# Designing a nanobody against a PriB/PriC domain protein

The target was the primosomal replication protein PriB/PriC domain protein from Gammaproteobacteria.

Target sequence: MRLDQIQQMIDKYVEAELAVLEGKSITFNGRNVTRENLAEIRKGREYWEERLSKVQRQQAHQNASGRFKLVRF

Starting nanobody (numbered sequentially along the chain): QVQLVESGGGLVQAGGSLRLSCAASGSLSGLYLVGWYRQAPGKERELVAAIILASGLTYYADSVKGRFTISRDNAKNTVYLQMNSLKPEDTAVYYCAALNLDTGESYWGQGTQVTVSS

This is the structural model for those sequences.
């Protein structure tokens, strides 16, 4: 899954989390969600944050290896 | 409890830049999201950008992606919104808000006017 796709998921969860904290009832992932669903929405956001962090660490590791090759030339 | 003070608004030509500041008078724990909202005359208030203080996670509305940057200075208890490539459509009153993500408790600033002339 690409970084931009992970970021899109995070954005959707942030929007949903803020909407229900404002007291709104919204359609999210085909369901009607309210403040009663806050814990589920937050858990989803935290899951995608962890996915983002993992991919970023993997990319930083790969970039360092490629950079080292270029410098030796 | 917590007071938020916005500054940095003003009049600027299209294509220009402004930097908004949101200084907090009280302690904001990592449980807070700090966000910038804006409201233009006759329109609903909309979320523009946000940062979750615990993780540093940022959010941007599609209309400002690539032009606006939210950041924070931990030492000064201040959140910034750098607004570049401003358009007349960005004209609005900009509000800083701090929202406790566990309780929903919120604090709002009084707003700062941003006017972008063509």
């Amino acid at each position: 899954m690409r970084l931009d796709q992970i970021q899109q998921m995070i954005d959707k969860y942030v929007e949903a989390e803020l909407a229900v904290l404002e007291g709104k009832s919204i359609t999210f992932n085909g369901r009607n969600v309210t403040r009663e669903n806050l814990a589920e929405i937050r858990k989803g956001r935290e899951y995608w944050e962890e996915r983002l962090s993992k991919v970023q660490r993997q990319q930083a590791h790969q970039n360092a290896s490629g950079r080292f090759k270029l410098v030796r030339f | 409890q917590v007071q938020l003070v916005e500054s940095g608004g003003g009049l600027v030509q299209a294509g220009g830049s402004l930097r908004l500041s949101c200084a907090a008078s009280g302690s904001l724990s990592g449980l807070y999201l700090v966000g910038w909202y804006r409201q233009a005359p006759g329109k609903e208030r909309e979320l523009v950008a946000a940062i979750i203080l615990a993780s540093g996670l940022t959010y941007y509305a599609d209309s400002v992606k690539g032009r606006f940057t939210i950041s924070r200075d931990n030492a000064k208890n201040t959140v910034y919104l750098q607004m570049n490539s401003l358009k007349p459509e960005d004209t609005a009153v900009y509000y800083c808000a701090a929202l406790n993500l566990d309780t929903g408790e919120s604090y709002w600033g009084q707003g700062t006017q941003v006017t972008v002339s063509s």

All structures and effects described here were computed, and none was confirmed by experiment.

## The CDR2 and CDR3 loops

The nanobody mutant Ser55→Trp + Thr103→Tyr looked like a far worse binder in prediction than the starting design, which remained the template. Ser55 in CDR2 had grazed the target's Glu49, and Thr103 in CDR3 had made a backbone hydrogen bond to the target's Arg35. The mutant could not be placed reliably on the target. One or both large rings may have been too bulky, but there were no dependable contacts to check.

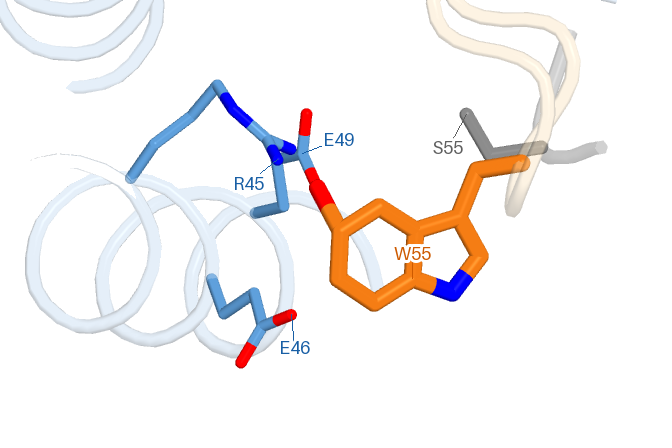
Ser55→Trp near the target's Arg45, Glu46 and Glu49, with the old side chain gray, the new one orange and target residues blue. These views use one predicted model apiece and draw its polar contacts as dashes; the text goes by what most predictions agree on, which may be fewer bonds.

Set against the template, Ala54→Thr was predicted to bind far more tightly, and it became the new template. Neither side chain at this CDR2 position touched the target steadily, but the whole nanobody shifted. Its Leu33 reached the target's Glu17, and its framework Tyr37 met the target's Leu21 and Glu22. Meanwhile its Leu57 drew back from the target's Ile10 and Glu49, and its Tyr59 lost a hydrogen bond to the target's Glu15. The benefit was presumably indirect, perhaps through the shape of the loop.

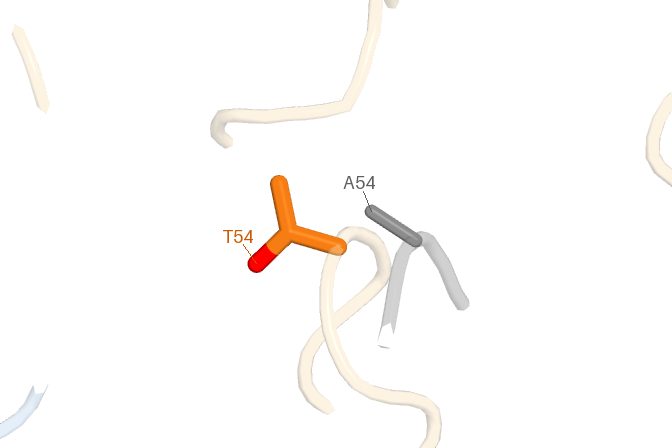
Ala54→Thr, with no target residue close enough to be drawn.

## CDR2 and the target's N-terminal helix

Ile52→Val + Leu57→Tyr seemed to enhance predicted affinity greatly, and both mutations were carried forward. Val52 lay against the target's Arg45, as isoleucine had. Leu57 had only brushed the target's Ile10 and Glu49, whereas Tyr57 rested on its Ile10, Val14 and Leu52 and hydrogen-bonded to its Asp11 and the backbone of its Gln7. Tyrosine suits such a site because its ring covers nonpolar surface while its hydroxyl reaches polar groups. The nanobody's Tyr59 also regained its bond to the target's Glu15.

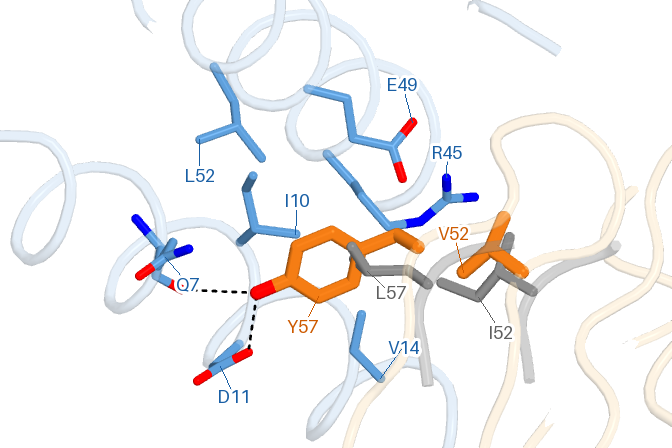
Leu57→Tyr and Ile52→Val among the target's Gln7, Ile10, Asp11, Val14, Arg45 and Leu52.

The computed verdict on Ser55→Met + Tyr59→Lys was that it weakened binding, so the template stayed. Methionine replaced Ser55's hydrogen bond to the target's Glu49 with simple packing. Lys59 formed salt bridges with the target's Asp11 and Glu15 but gave up the ring's contact with its Val14. The nanobody's Tyr57 also lost its hold on the target's Gln7 and Leu52. Complementary charges apparently did not repay these losses, though the blame could not be divided between the mutations.

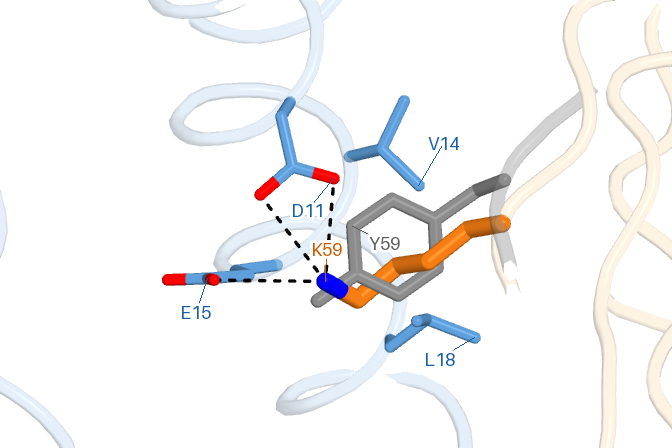
Tyr59→Lys beside the target's Asp11, Val14, Glu15 and Leu18.

Tyr57→Leu appeared highly detrimental to modelled binding and was discarded. Leucine touched the target's Ile10 and Glu49, but it missed Val14 and Leu52 and had no hydroxyl to offer Gln7 or Asp11. The nanobody's Thr103 also lost its bond to the target's Arg35. Made alone, this reversal showed that the earlier gain depended heavily on tyrosine.

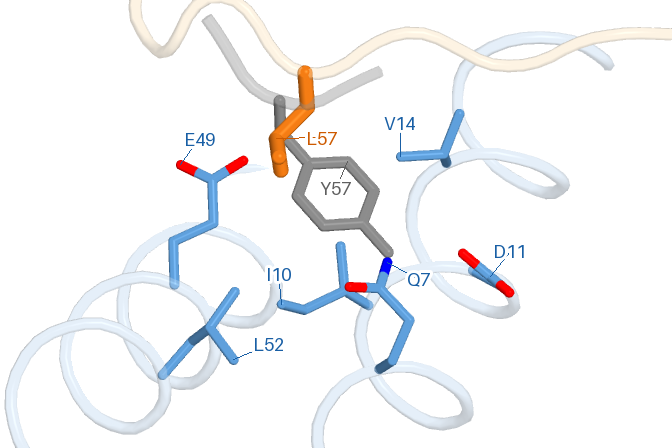
Tyr57→Leu near the target's Gln7, Ile10, Asp11, Val14, Glu49 and Leu52.

## CDR3 and the surface around the target's Leu18 and Leu21

In CDR3, Leu99→Phe + Leu101→Asp looked like a better binder by prediction and became the template. Leu99 had touched the target's Val20, Leu21 and Leu38, while Phe99 settled on its Leu18 and Leu21, a natural nonpolar seat for a ring. Leu101 had lain against the target's Glu17 and Arg42. Asp101 contacted its Leu38 and Arg42 but brought a negative charge close to Glu17. The pair prevailed despite that likely repulsion and some lost packing elsewhere.

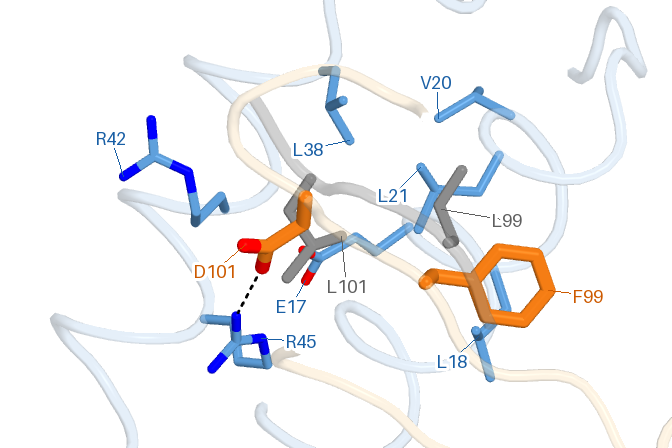
Leu101→Asp and Leu99→Phe facing the target's Glu17, Leu18, Val20, Leu21, Leu38 and Arg42.

Compared with this template, Ser55→Asn + Asp101→Ile was predicted to bind more weakly and was dropped. Asn55 preserved the hydrogen bond to the target's Glu49. Ile101 removed the like charge near the target's Glu17 and still touched its Arg42, but no longer its Leu38. Relieving an apparent repulsion was not enough, and the contacts did not settle which mutation was costly.

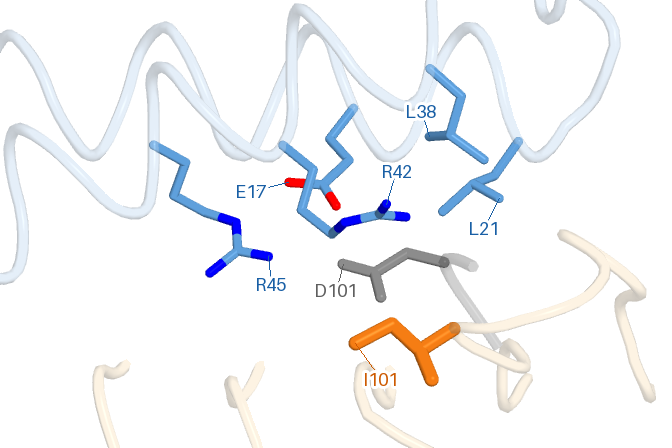
Asp101→Ile near the target's Glu17, Leu38 and Arg42.

Leu33→Ile + Gly56→Leu seemed to leave computed affinity about intact, and the template was retained. In CDR1, Ile33 covered the target's Glu17 and Leu18 just as its isomer had. Position 56 in CDR2 made no lasting contact as either glycine or leucine, so the added bulk apparently found nothing to grip.

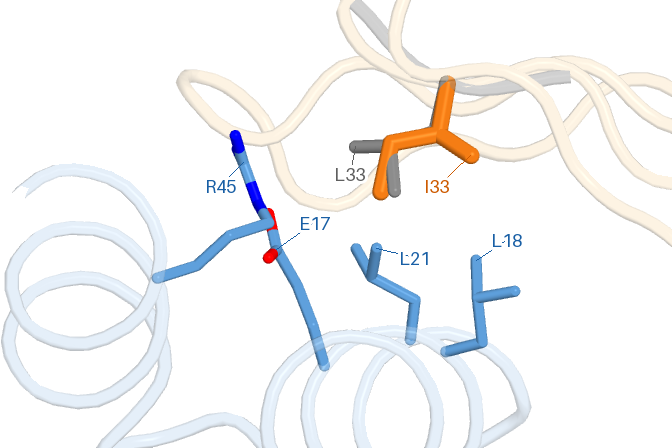
Leu33→Ile beside the target's Glu17 and Leu18.

The prediction for Phe99→Leu + Gly104→Pro was that it greatly weakened binding, and neither mutation was kept. Leu99 left the target's Leu18 and touched its Glu17, Leu21 and Leu38. Gly104 had only skimmed the target, whereas Pro104 made a backbone hydrogen bond to its Arg35. The nanobody shifted, gaining contacts through Tyr32, Tyr37 and Ser106 while its Asp101 left the target's Arg42. Losing the ring or stiffening the loop could each have contributed.

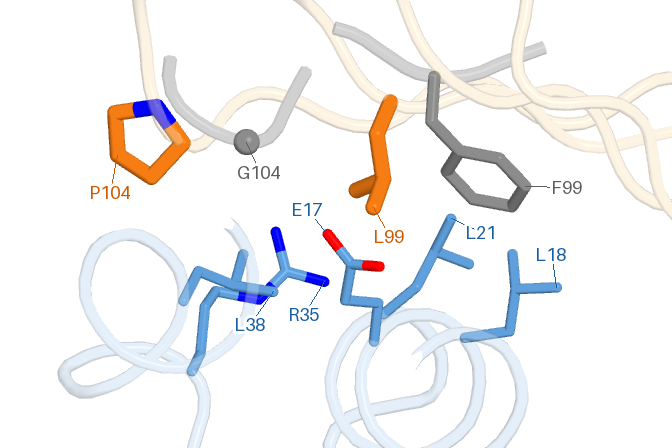
Phe99→Leu and Gly104→Pro near the target's Glu17, Leu18, Leu21, Arg35 and Leu38.

## Side-chain size and polarity in CDR2 and CDR3

Tyr57→Phe + Phe99→Trp appeared detrimental to predicted binding and was set aside. Phe57 lay against the target's Ile10, Val14 and Leu52 but could not hydrogen-bond to its Gln7 or Asp11. Trp99 kept the target's Leu18 and Leu21 and extended to its Glu22. Since packing survived at both sites, the missing hydroxyl was the likelier cause, although tryptophan was never tested alone.

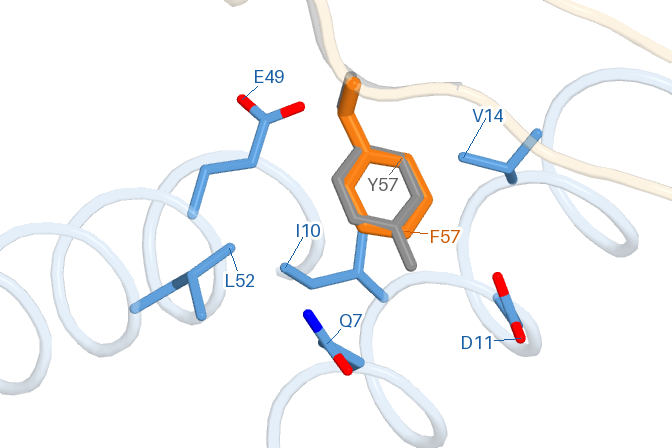
Tyr57→Phe among the target's Gln7, Ile10, Asp11, Val14 and Leu52.

Gly104→Ala looked like neither a better nor a worse binder in the modelling, so glycine stayed. Glycine had lightly touched the target's Leu21, Arg35 and Leu38, and alanine leaned on Arg35. A methyl group evidently fitted there but added little.

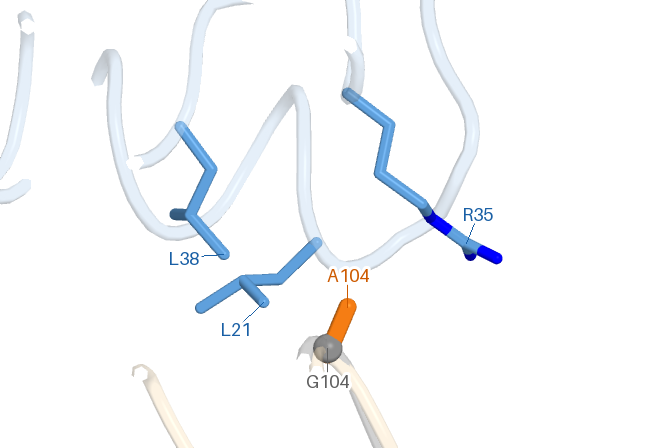
Gly104→Ala near the target's Leu21, Arg35 and Leu38.

Relative to the template, Tyr57→Gly was expected to bind far more weakly, and it was rejected. With no side chain, position 57 lost its packing against the target's Ile10 and Leu52 along with its hydrogen bonds to Gln7 and Asp11. This supported the view of tyrosine as an anchor.

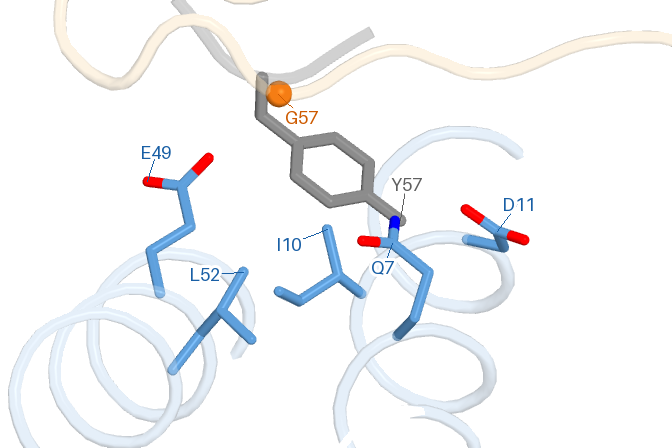
Tyr57→Gly opposite the target's Gln7, Ile10, Asp11 and Leu52.

Val52→Ile + Tyr57→Ile seemed to diminish predicted affinity and was not adopted. Position 52 met the target's Arg45 either way. Ile57 touched the target's Ile10, Glu49 and Leu52 but supplied no hydrogen bonds, again suggesting that nonpolar contact met only part of this site's needs.

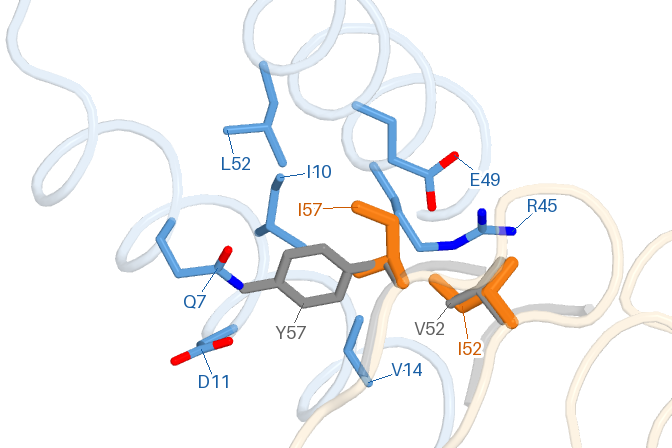
Tyr57→Ile and Val52→Ile near the target's Ile10, Asp11, Arg45, Glu49 and Leu52.

By the calculation, Ser55→Asn + Asn100→Trp weakened binding, leaving the template in place. Asn55 again bonded to the target's Glu49, and Trp100, for all its size, only grazed the target's Leu21, as asparagine had. The nanobody's Tyr32 gained contacts with the target's Glu17 and Leu21, while its Asp101 moved away from the target's Glu17 and Arg42. Tryptophan may have disturbed CDR3, but Asn55 had now appeared in two mutants predicted to be weaker and was also suspect.

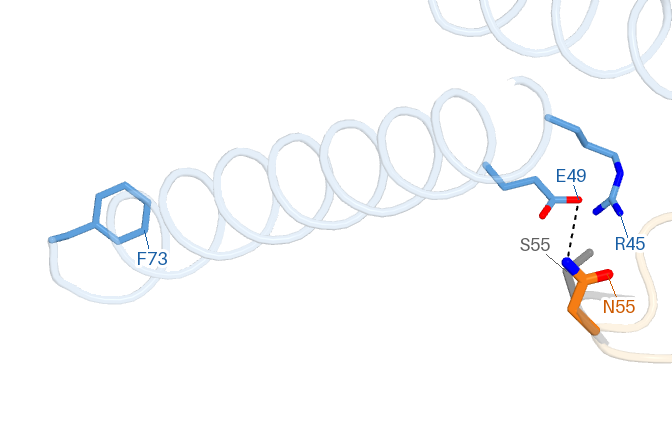
Ser55→Asn near the target's Arg45, Glu49 and Phe73.

Ser55→Gly + Tyr57→Ile appeared severely detrimental to computed binding and was abandoned. Gly55 lost the hydrogen bond to the target's Glu49, and Ile57 touched only that glutamate, leaving tyrosine's former partners unattended. The drop exceeded that of the earlier Ile57 mutant, hinting that Ser55 helped to position the loop, though the two also differed at position 52.

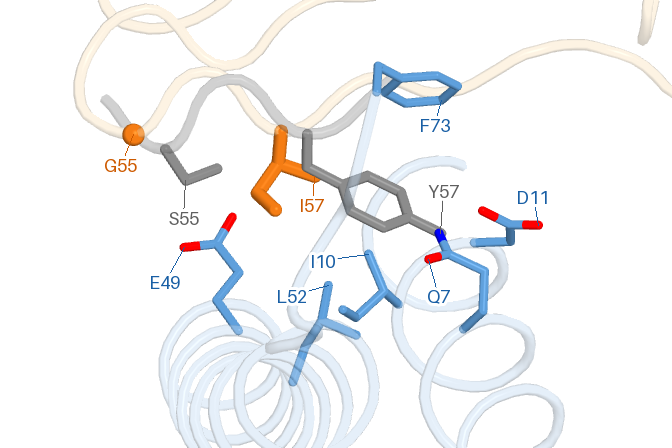
Ser55→Gly and Tyr57→Ile near the target's Gln7, Ile10, Asp11, Glu49 and Leu52.

## CDR3 and CDR1 around the target's Glu17 and Leu18

Phe99→Leu on its own looked like a far worse binder in prediction, so phenylalanine remained. Leucine again traded the target's Leu18 for its Glu17 and Leu38 while keeping Leu21. The nanobody's Tyr37 exchanged its hydrogen bond to the target's Glu22 for one to the backbone of Leu18, and the nanobody's Ser106 and Trp108 reached the target's Leu21. These new contacts apparently could not replace a ring spanning Leu18 and Leu21. The loss also showed that proline was not needed to explain the earlier Leu99 result.

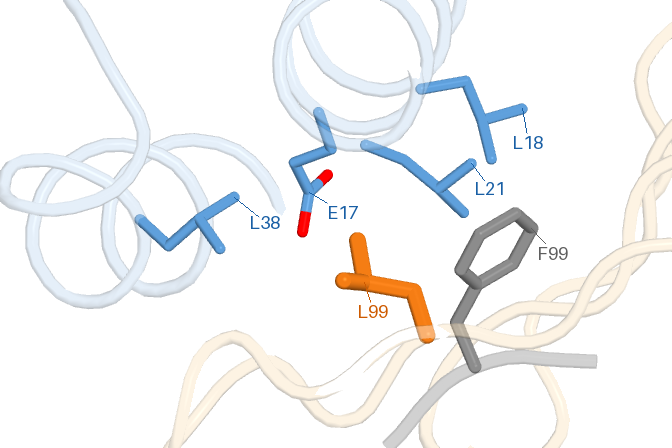
Phe99→Leu facing the target's Glu17, Leu18, Leu21 and Leu38.

Measured against the template in the computation, Leu33→Val + Asp101→Tyr was predicted to bind more weakly and was not kept. The shorter Val33 held the target's Leu18 but lost its Glu17. Tyr101 retained the target's Leu38 and Arg42 without the like charge, and the nanobody's Lys65 gained a salt bridge with the target's Asp11. The contacts explained the decline poorly, though lost reach at position 33 or lost negative charge near the target's Arg42 may have mattered.

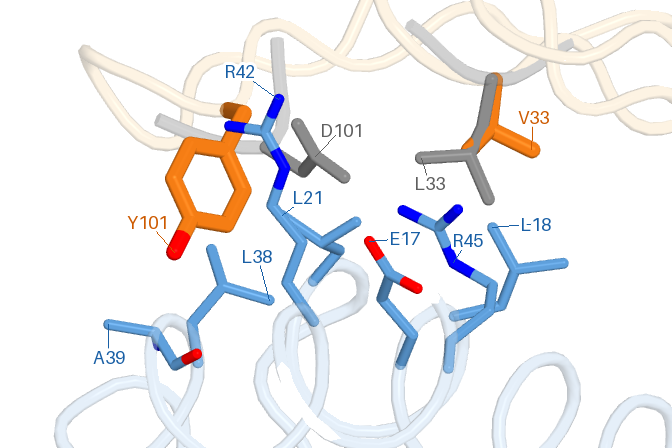
Asp101→Tyr and Leu33→Val near the target's Glu17, Leu18, Leu38 and Arg42.

## The whole interface

The best design carried Ile52→Val + Ala54→Thr + Leu57→Tyr + Leu99→Phe + Leu101→Asp. It had a confidently modelled interface and was predicted to bind far better than the starting nanobody.

Final sequence: QVQLVESGGGLVQAGGSLRLSCAASGSLSGLYLVGWYRQAPGKERELVAAIVLTSGYTYYADSVKGRFTISRDNAKNTVYLQMNSLKPEDTAVYYCAAFNDDTGESYWGQGTQVTVSS

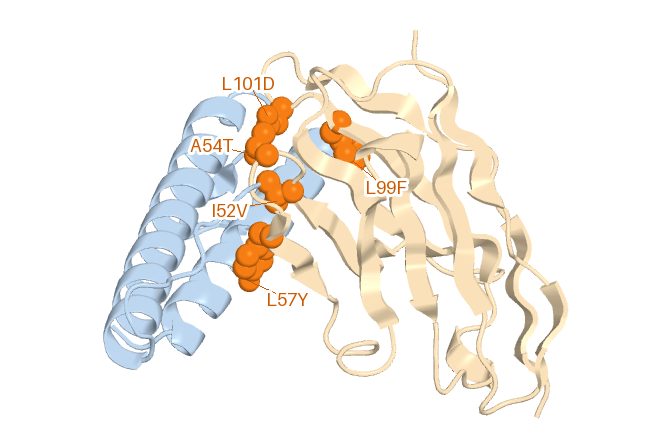
The final complex, with the target pale blue, the nanobody pale orange and the side chains that differ from the start as orange spheres.

The predictions favored two aromatic anchors on the nanobody. Position 57 did best as tyrosine, with its ring against the target's Ile10 and Leu52 and hydrogen bonds to the target's Gln7 and Asp11. Position 99 did best as phenylalanine, lying across the target's Leu18 and Leu21. Threonine at 54 was also strongly favored, despite making no steady contact.

Support for the surrounding residues was less direct. The favored design used Tyr59 along the target's Asp11, Val14 and Glu15, a small hydrogen-bonding Ser55 at the target's Glu49, and Val52 against the target's Arg45. Leucine or isoleucine at 33 joined framework Leu47 on the target's Leu18, and framework Tyr37 bonded to the target's Glu22. Asp101 was acceptable beside the target's Leu38 and Arg42, although its own contribution was never isolated.

The predictions argued most clearly against an aliphatic residue or glycine at 57 and against leucine at 99. Paired mutations also cautioned against removing the hydroxyl at 57, trading Tyr59 for a charge, and placing large rings at 55, 100 or 103.